User: The target is a DUF4365 domain-containing protein from Oscillatoriales: MLVKCNSRGVINDDIVPFPLSVKNYNDLRVINRYPRIIFIVVVVPEKVEEWLLKSESSLCFLGCGYWLSLAGADVTKNQDNITVSIRRKNMFNPQVLEGIMEKVWQGDML
The starting minibinder is: NPLERQIAAPLRLPPPLPPDASPAERRRRKRYMRRLADLVFELLEAAARGESARRANARFARAMRESDDPFPLDLLIDADGARDLPLN

A model of the two together, with the target as the first chain:
Amino acid sequence: MLVKCNSRGVINDDIVPFPLSVKNYNDLRVINRYPRIIFIVVVVPEKVEEWLLKSESSLCFLGCGYWLSLAGADVTKNQDNITVSIRRKNMFNPQVLEGIMEKVWQGDML
Amino acid sequence: NPLERQIAAPLRLPPPLPPDASPAERRRRKRYMRRLADLVFELLEAAARGESARRANARFARAMRESDDPFPLDLLIDADGARDLPLN
Repeated sequence: MLVKCNSRGVINDDIVPFPLSVKNYNDLRVINRYPRIIFIVVVVPEKVEEWLLKSESSLCFLGCGYWLSLAGADVTKNQDNITVSIRRKNMFNPQVLEGIMEKVWQGDML
Repeated sequence: NPLERQIAAPLRLPPPLPPDASPAERRRRKRYMRRLADLVFELLEAAARGESARRANARFARAMRESDDPFPLDLLIDADGARDLPLN
């Protein structure tokens, strides 16, 4: 079974896995520090031909960004690396970023 | 997934205004946040199109120096999905 033929976005509608060093994970999970830090992942097609298909819709390019706050995340027993899961519903666009900054401004947890 | 690559960036966010900030200060902060959002997405798009992380970060730092913003921010873009980002 080919991975890409298994779903019209079922896998794409759940999570984006991303490996982090345990050092980065431990830095990102700290609460009550300034500056607050969020983690952004942009998923980009590798092939040039897919760029041409998507360049007809620049909005697809913006719709490939996702964000995560690890503040308050659980301690890990991993020694070197941990794979975090970024929910695809955590879309990252300018309006979302403004809202995130507004929450930080109000002292809210993300 | 060999058909996709990932670009990762930690983003440091501006601190909250004091509770007694004036309405003028609040309006300035909202304009600043909008400008920051636009800049962040411009740099992410450039990195996604192939600009090196080093060059994108340098452009970000220059743009922040040229602004009147009191809290310059670092945007560190890693086009290879780095596992060991310099988060301080």
Where do they meet?

Reply: A binder strand pairs with the target's backbone at I38, I40, V42 and V44. A binder helix covers target F61, F92, L97, M101 and W105, and the tail reaches S21 and N24. All structures and binding outcomes here are computed, not measured.

User: In the first trial, binder L11 touches target I38, I40 and L97, and binder M33 touches M101 and W105. Are L11->F and M33->A harmful or helpful?

Reply: Very harmful, the predictions suggest. F11 keeps the same partners, while A33 meets target L97, E98 and M101 but loses W105. Ring crowding or lost methionine packing could be responsible.

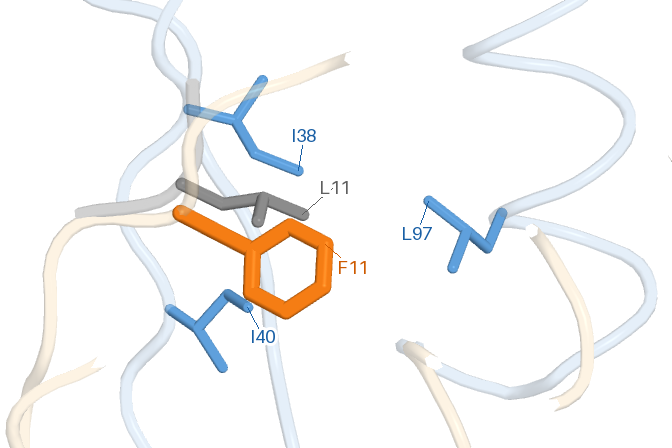
L11->F beside target I38, I40 and L97, with the old side chain gray, the new orange and target residues blue. These views use one predicted model apiece and draw its polar contacts as dashes; some don't hold up in repeat predictions, and the text doesn't count them.

User: Binder E4 touches target V43, and R12 touches P35 and I37. Say we make E4->V and R12->K. Gain, loss or no real change?

Reply: No real change is predicted. V4 adds target S7 and V44, and K12, still long and positive, keeps arginine's partners.

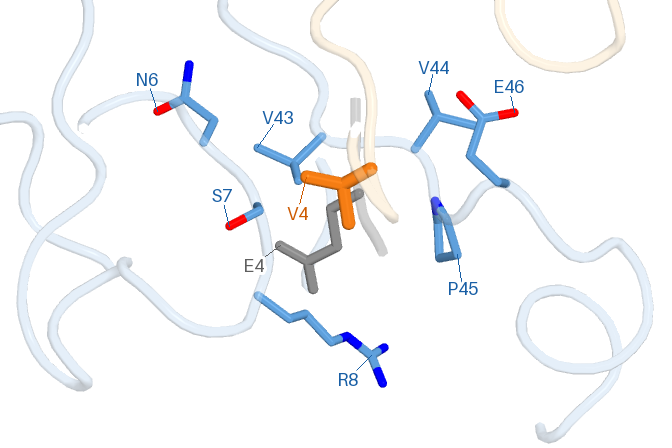
E4->V near target S7, V43 and V44.

User: Binder P14 rests on target M101, and R49 on W51 and F61. Does P14->F with R49->S make a poorer binder?

Reply: Yes, far poorer in prediction, with no reliable placement. Losing proline's loop stiffness or arginine's reach might explain it.

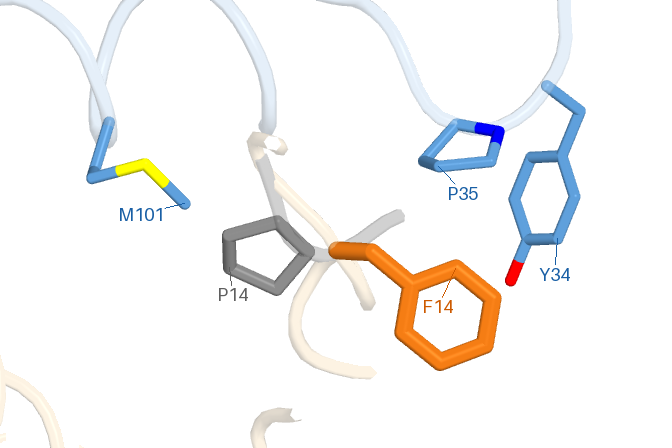
P14->F near target Y34, P35 and M101.

User: Binder R34 forms a salt bridge with target E98, while G81 has no lasting contact. What are R34->Y and G81->N likely to do?

Reply: Likely diminish binding greatly, as the modelled complex becomes uncertain. Tyrosine lacks the bridging charge, and asparagine may restrict a bend that glycine allows.

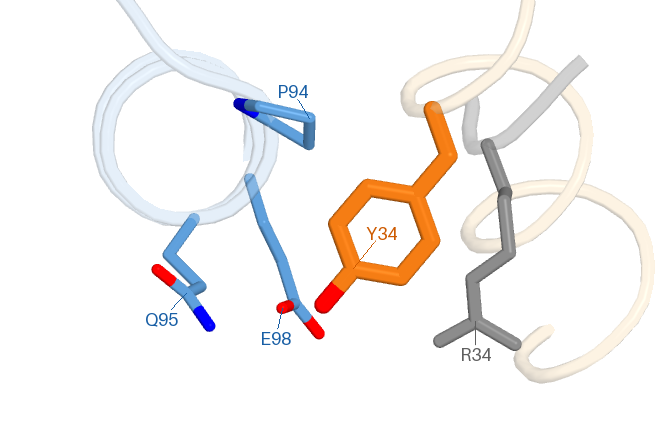
R34->Y near target P94, Q95 and E98.

User: Binder L3 has a backbone hydrogen bond to target E46, and A37 touches P94 and L97. Are L3->F and A37->R harmful or helpful?

Reply: Helpful, by prediction, so both enter the parent sequence. F3 meets target G9. R37 keeps alanine's partners and adds a salt bridge to E98. Arginine plausibly suits this spot by laying its stem on nonpolar residues while its tip reaches the acid, though neither swap is tested alone.

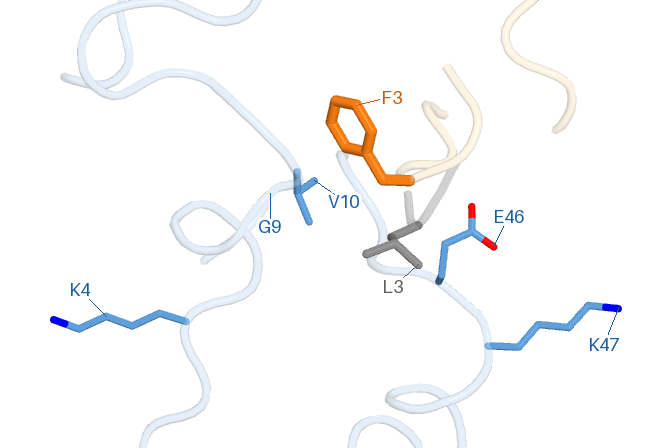
L3->F near target G9, V10 and E46.

User: Binder L17 touches target W105, and A48 grazes V42, V44 and F61. With L17->F and A48->W, gain, loss or no real change?

Reply: A predicted loss. F17 lets go of W105. W48 presses on all three residues plus target K54, S55 and C60, but binder L44 loses V42, so the bulk may displace neighboring packing.

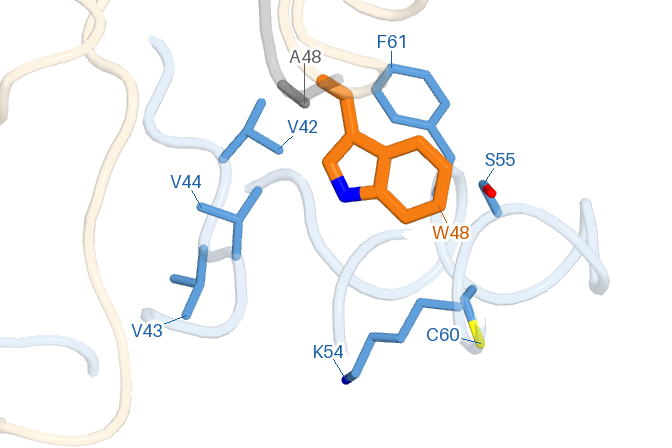
A48->W among target V42, V44, K54 and F61.

User: Binder D84 hydrogen-bonds to target S21, while L85 touches F39 and bonds to N24 through its backbone. Is the D84->E, L85->N variant a poorer binder?

Reply: Yes, it is predicted to be poorer. The binder shifts, E84 loses S21 and N85 only brushes N24. Glutamate may be too long for that bond, and polar asparagine a poor partner for F39.

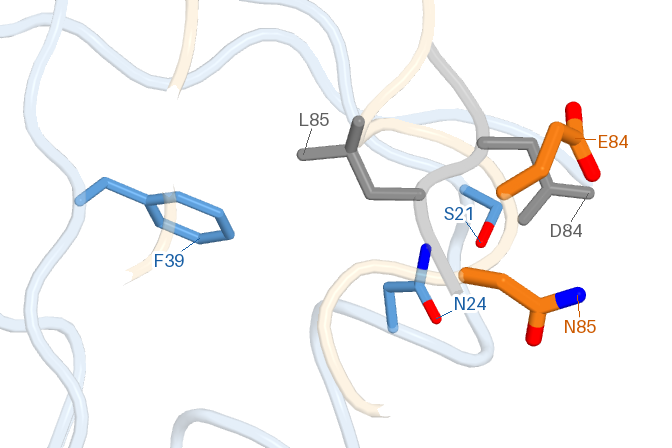
L85->N and D84->E near target S21, N24 and F39.

User: Binder R5 bonds to and rests on target V44. L13 bonds to R36 and touches I38 and V104. What might R5->Q and L13->F do?

Reply: Likely diminish binding sharply. Both backbone bonds persist, Q5 leans toward target E46, and F13 adds L97, I100 and M101. Binder R37 loses packing against E98, so the ring may be nudging the helix.

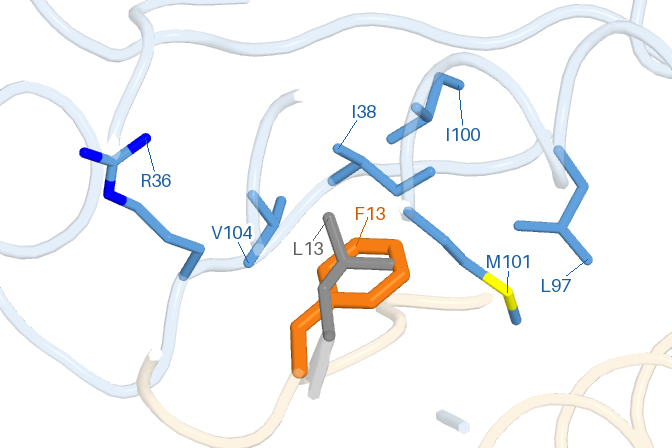
L13->F among target I38, L97, I100, M101 and V104.

User: Binder F3 touches target G9, and A9 pairs its backbone with I40. Are F3->D and A9->D harmful or helpful?

Reply: Very harmful in the model, which finds no dependable arrangement. Aspartate favors strands poorly, and a charge beside nonpolar I40 may be costly.

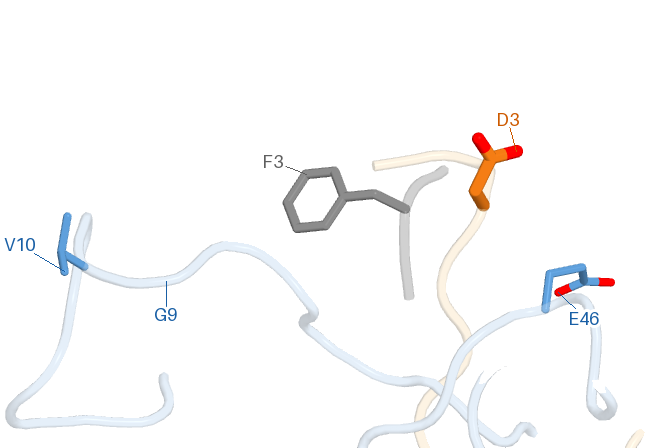
F3->D near target G9, V10 and E46.

User: Binder L43 has no lasting contact, while L85 meets target F39 and N24. Suppose we make L43->A and L85->F. Gain, loss or no real change?

Reply: A predicted gain, and both join the parent sequence. A43 stays off the target. F85 keeps the N24 backbone bond and packs against L20, N24 and F39. The ring probably covers this nonpolar patch more fully, though A43 could help indirectly.

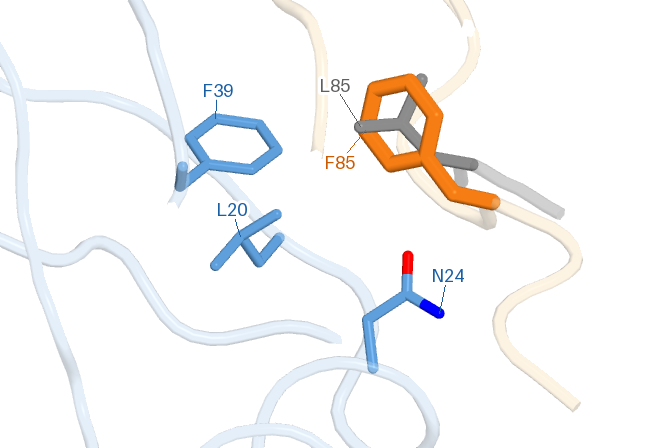
L85->F beside target L20, N24 and F39.

User: Binder I7 pairs with target V42 and touches V44, while R29 grazes W105. Does I7->V with R29->Y make a poorer binder?

Reply: No, an equivalent one in prediction. The shorter V7 keeps its backbone bond but loses V44, and Y29 settles against W105. Neither contact seems decisive.

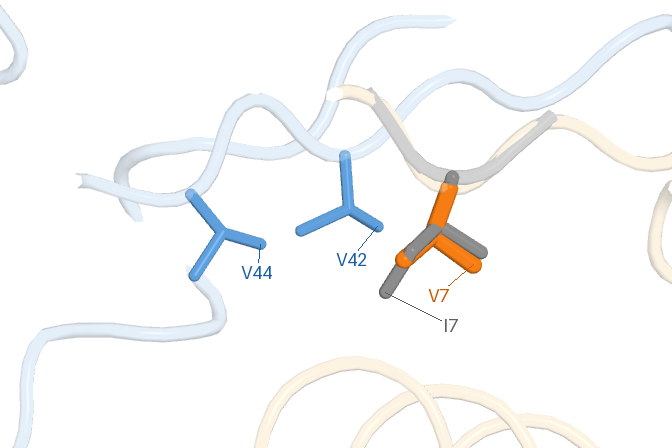
I7->V beside target V42 and V44.

User: Binder V40 touches target F92 and L97, and A48 skims V44, V48 and W51. What are V40->I and A48->L likely to do?

Reply: Likely diminish binding. L48 reaches target V42, V44 and F61, but I40 loses L97, and binder K30 and M33 lose W105. Extra bulk may tilt the helix.

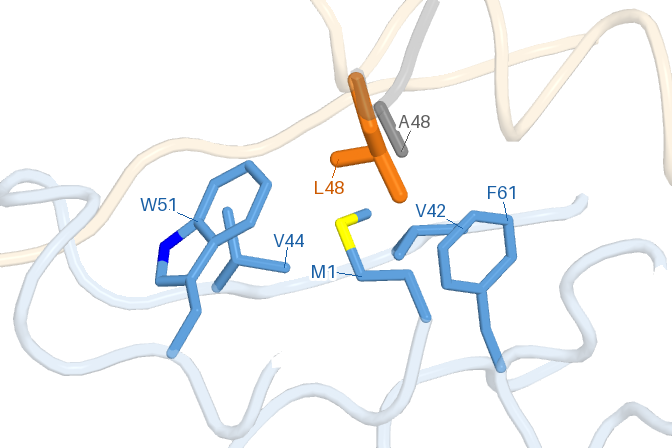
A48->L near target V42, V44 and F61.

User: Binder I7 still meets target V42 and V44, and R12 meets P35 and I37. Are I7->V and R12->K together harmful or helpful?

Reply: Neither, the predictions suggest. V7 again loses only V44, and K12 keeps its partners. Both positions appear to tolerate similar side chains.

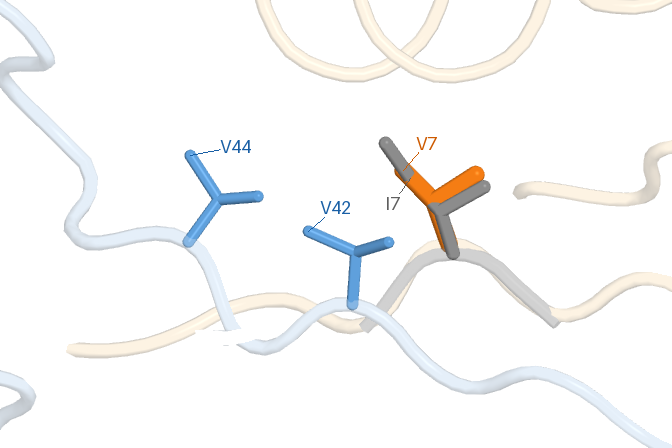
I7->V next to target V42 and V44.

User: Binder K30 touches target W105, and E45 touches F61. With K30->R and E45->D, gain, loss or no real change?

Reply: No real change is expected. R30 trades W105 for a salt bridge with target E102, and D45 trades F61 for M1. The exchanges may balance out.

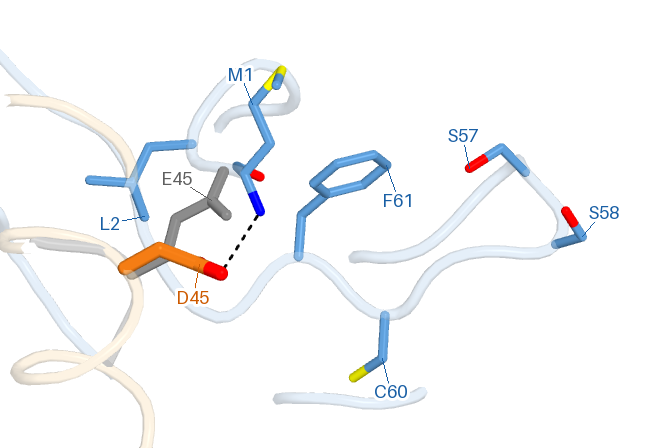
E45->D near target M1, S58 and F61.

User: Binder L13 meets target R36 and I38, and E45 meets F61. Is the L13->W, E45->H variant a poorer binder?

Reply: Yes, much poorer by prediction. H45 keeps F61, and W13 adds target I100 and V104, but binder P14 loses M101. As with phenylalanine, a ring at 13 may be too bulky, though neither is tried alone.

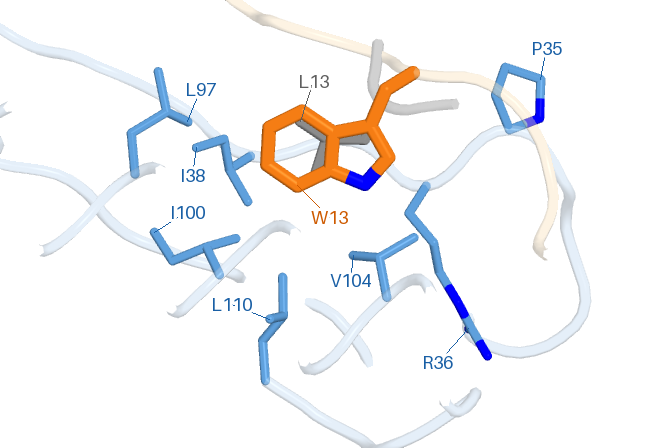
L13->W among target R36, I38, I100 and V104.

User: Binder A9 pairs with target I40, and L44 touches I40, F61 and F92. What might A9->K and L44->E do?

Reply: Likely diminish binding severely, with no trustworthy placement predicted. Both swaps bring charge to a nonpolar surface, where shedding water is probably costly.

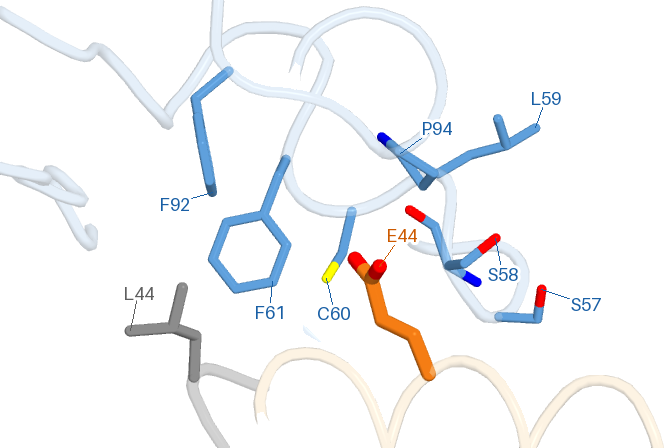
L44->E, laid onto the parent's pose, near target F61, F92 and P94.

User: Binder R34 grazes target E98, while R37 forms a salt bridge with it and touches P94 and L97. Are R34->K and R37->H harmful or helpful?

Reply: Harmful, according to the model. K34 meets target P94, and H37 lies against F92, N93 and P94. The salt bridge disappears, plausibly because histidine is shorter and mostly uncharged.

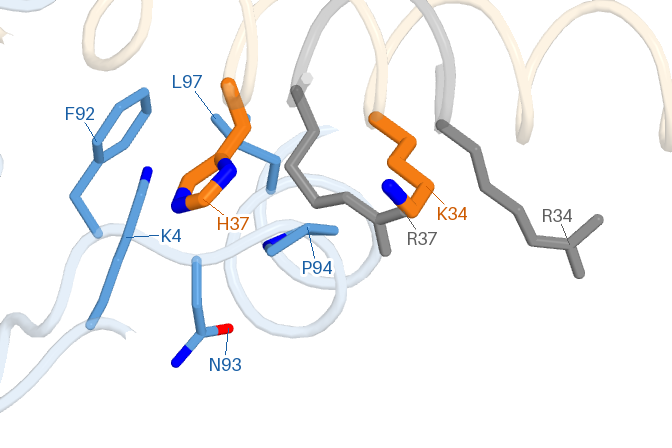
R37->H and R34->K near target F92, P94 and L97, with the old binder laid onto the new pose.

User: Binder R49 touches target L52, and L75 grazes I40. Say we make R49->P and L75->F. Gain, loss or no real change?

Reply: A large predicted loss. P49 meets target W51 and F75 packs against I40, while binder E45 loses F61. Proline may distort the helix, or the ring may crowd its neighbors.

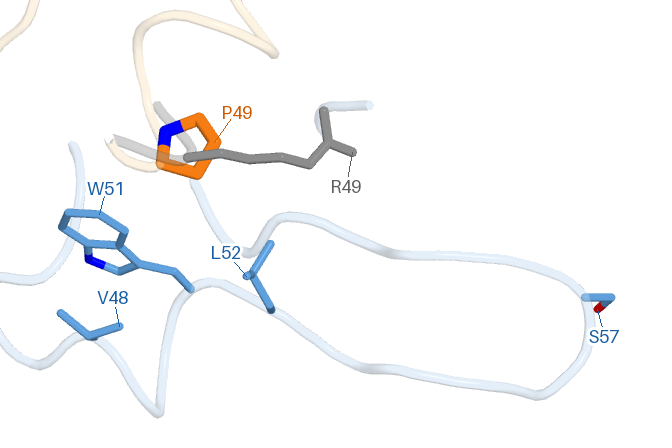
R49->P near target V48, W51 and L52.

User: Binder P2 brushes target E46, and R5 bonds to and rests on V44. Does P2->G with R5->Y make a poorer binder?

Reply: Yes, it is predicted to be poorer. G2 and Y5 keep the same contacts, which leaves the drop unexplained.

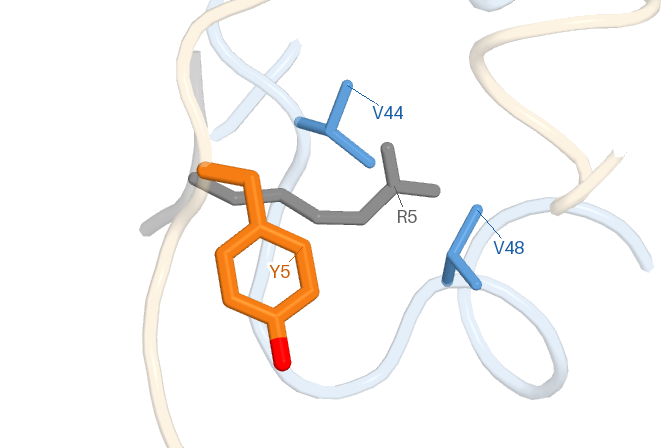
R5->Y near target V44 and V48.

User: Which design comes out best?

Reply: The one carrying L3->F, A37->R, L43->A and L85->F, predicted to bind far better than the start: NPFERQIAAPLRLPPPLPPDASPAERRRRKRYMRRLRDLVFEALEAAARGESARRANARFARAMRESDDPFPLDLLIDADGARDFPLN

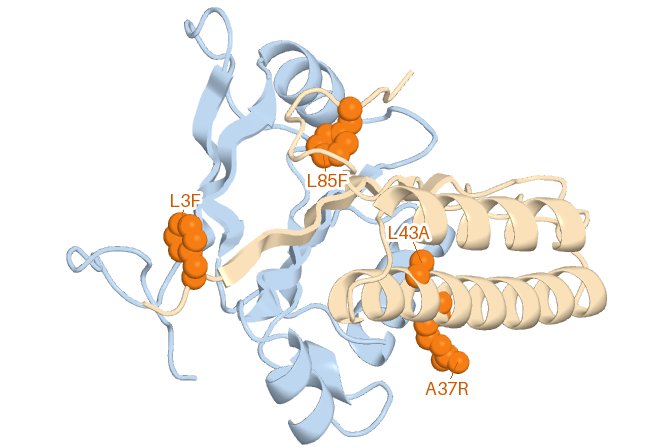
The final complex, with the target pale blue, the binder pale orange and changed side chains as orange spheres.

User: What does this target want from a binder?

Reply: The predictions favor backbone pairing from binder positions 5, 7, 9, 11 and 13 along target V44 to R36, with alanine at 9 and leucines at 11 and 13. On the helix, they favor nonpolar M33, V40, F41 and L44 over the target's hydrophobic face, and a long, positive R37 reaching target E98. In the tail, they favor D84 bonding to target S21 and an aromatic F85 against L20 and F39. Binder positions 4, 7, 12, 29, 30 and 45 tolerate some change.

Since swaps come in pairs, individual blame is uncertain. Still, the predictions argue against charge at binder 9 or 44, rings at 11 or 13, bulk at 48, proline at 49 and replacing R5.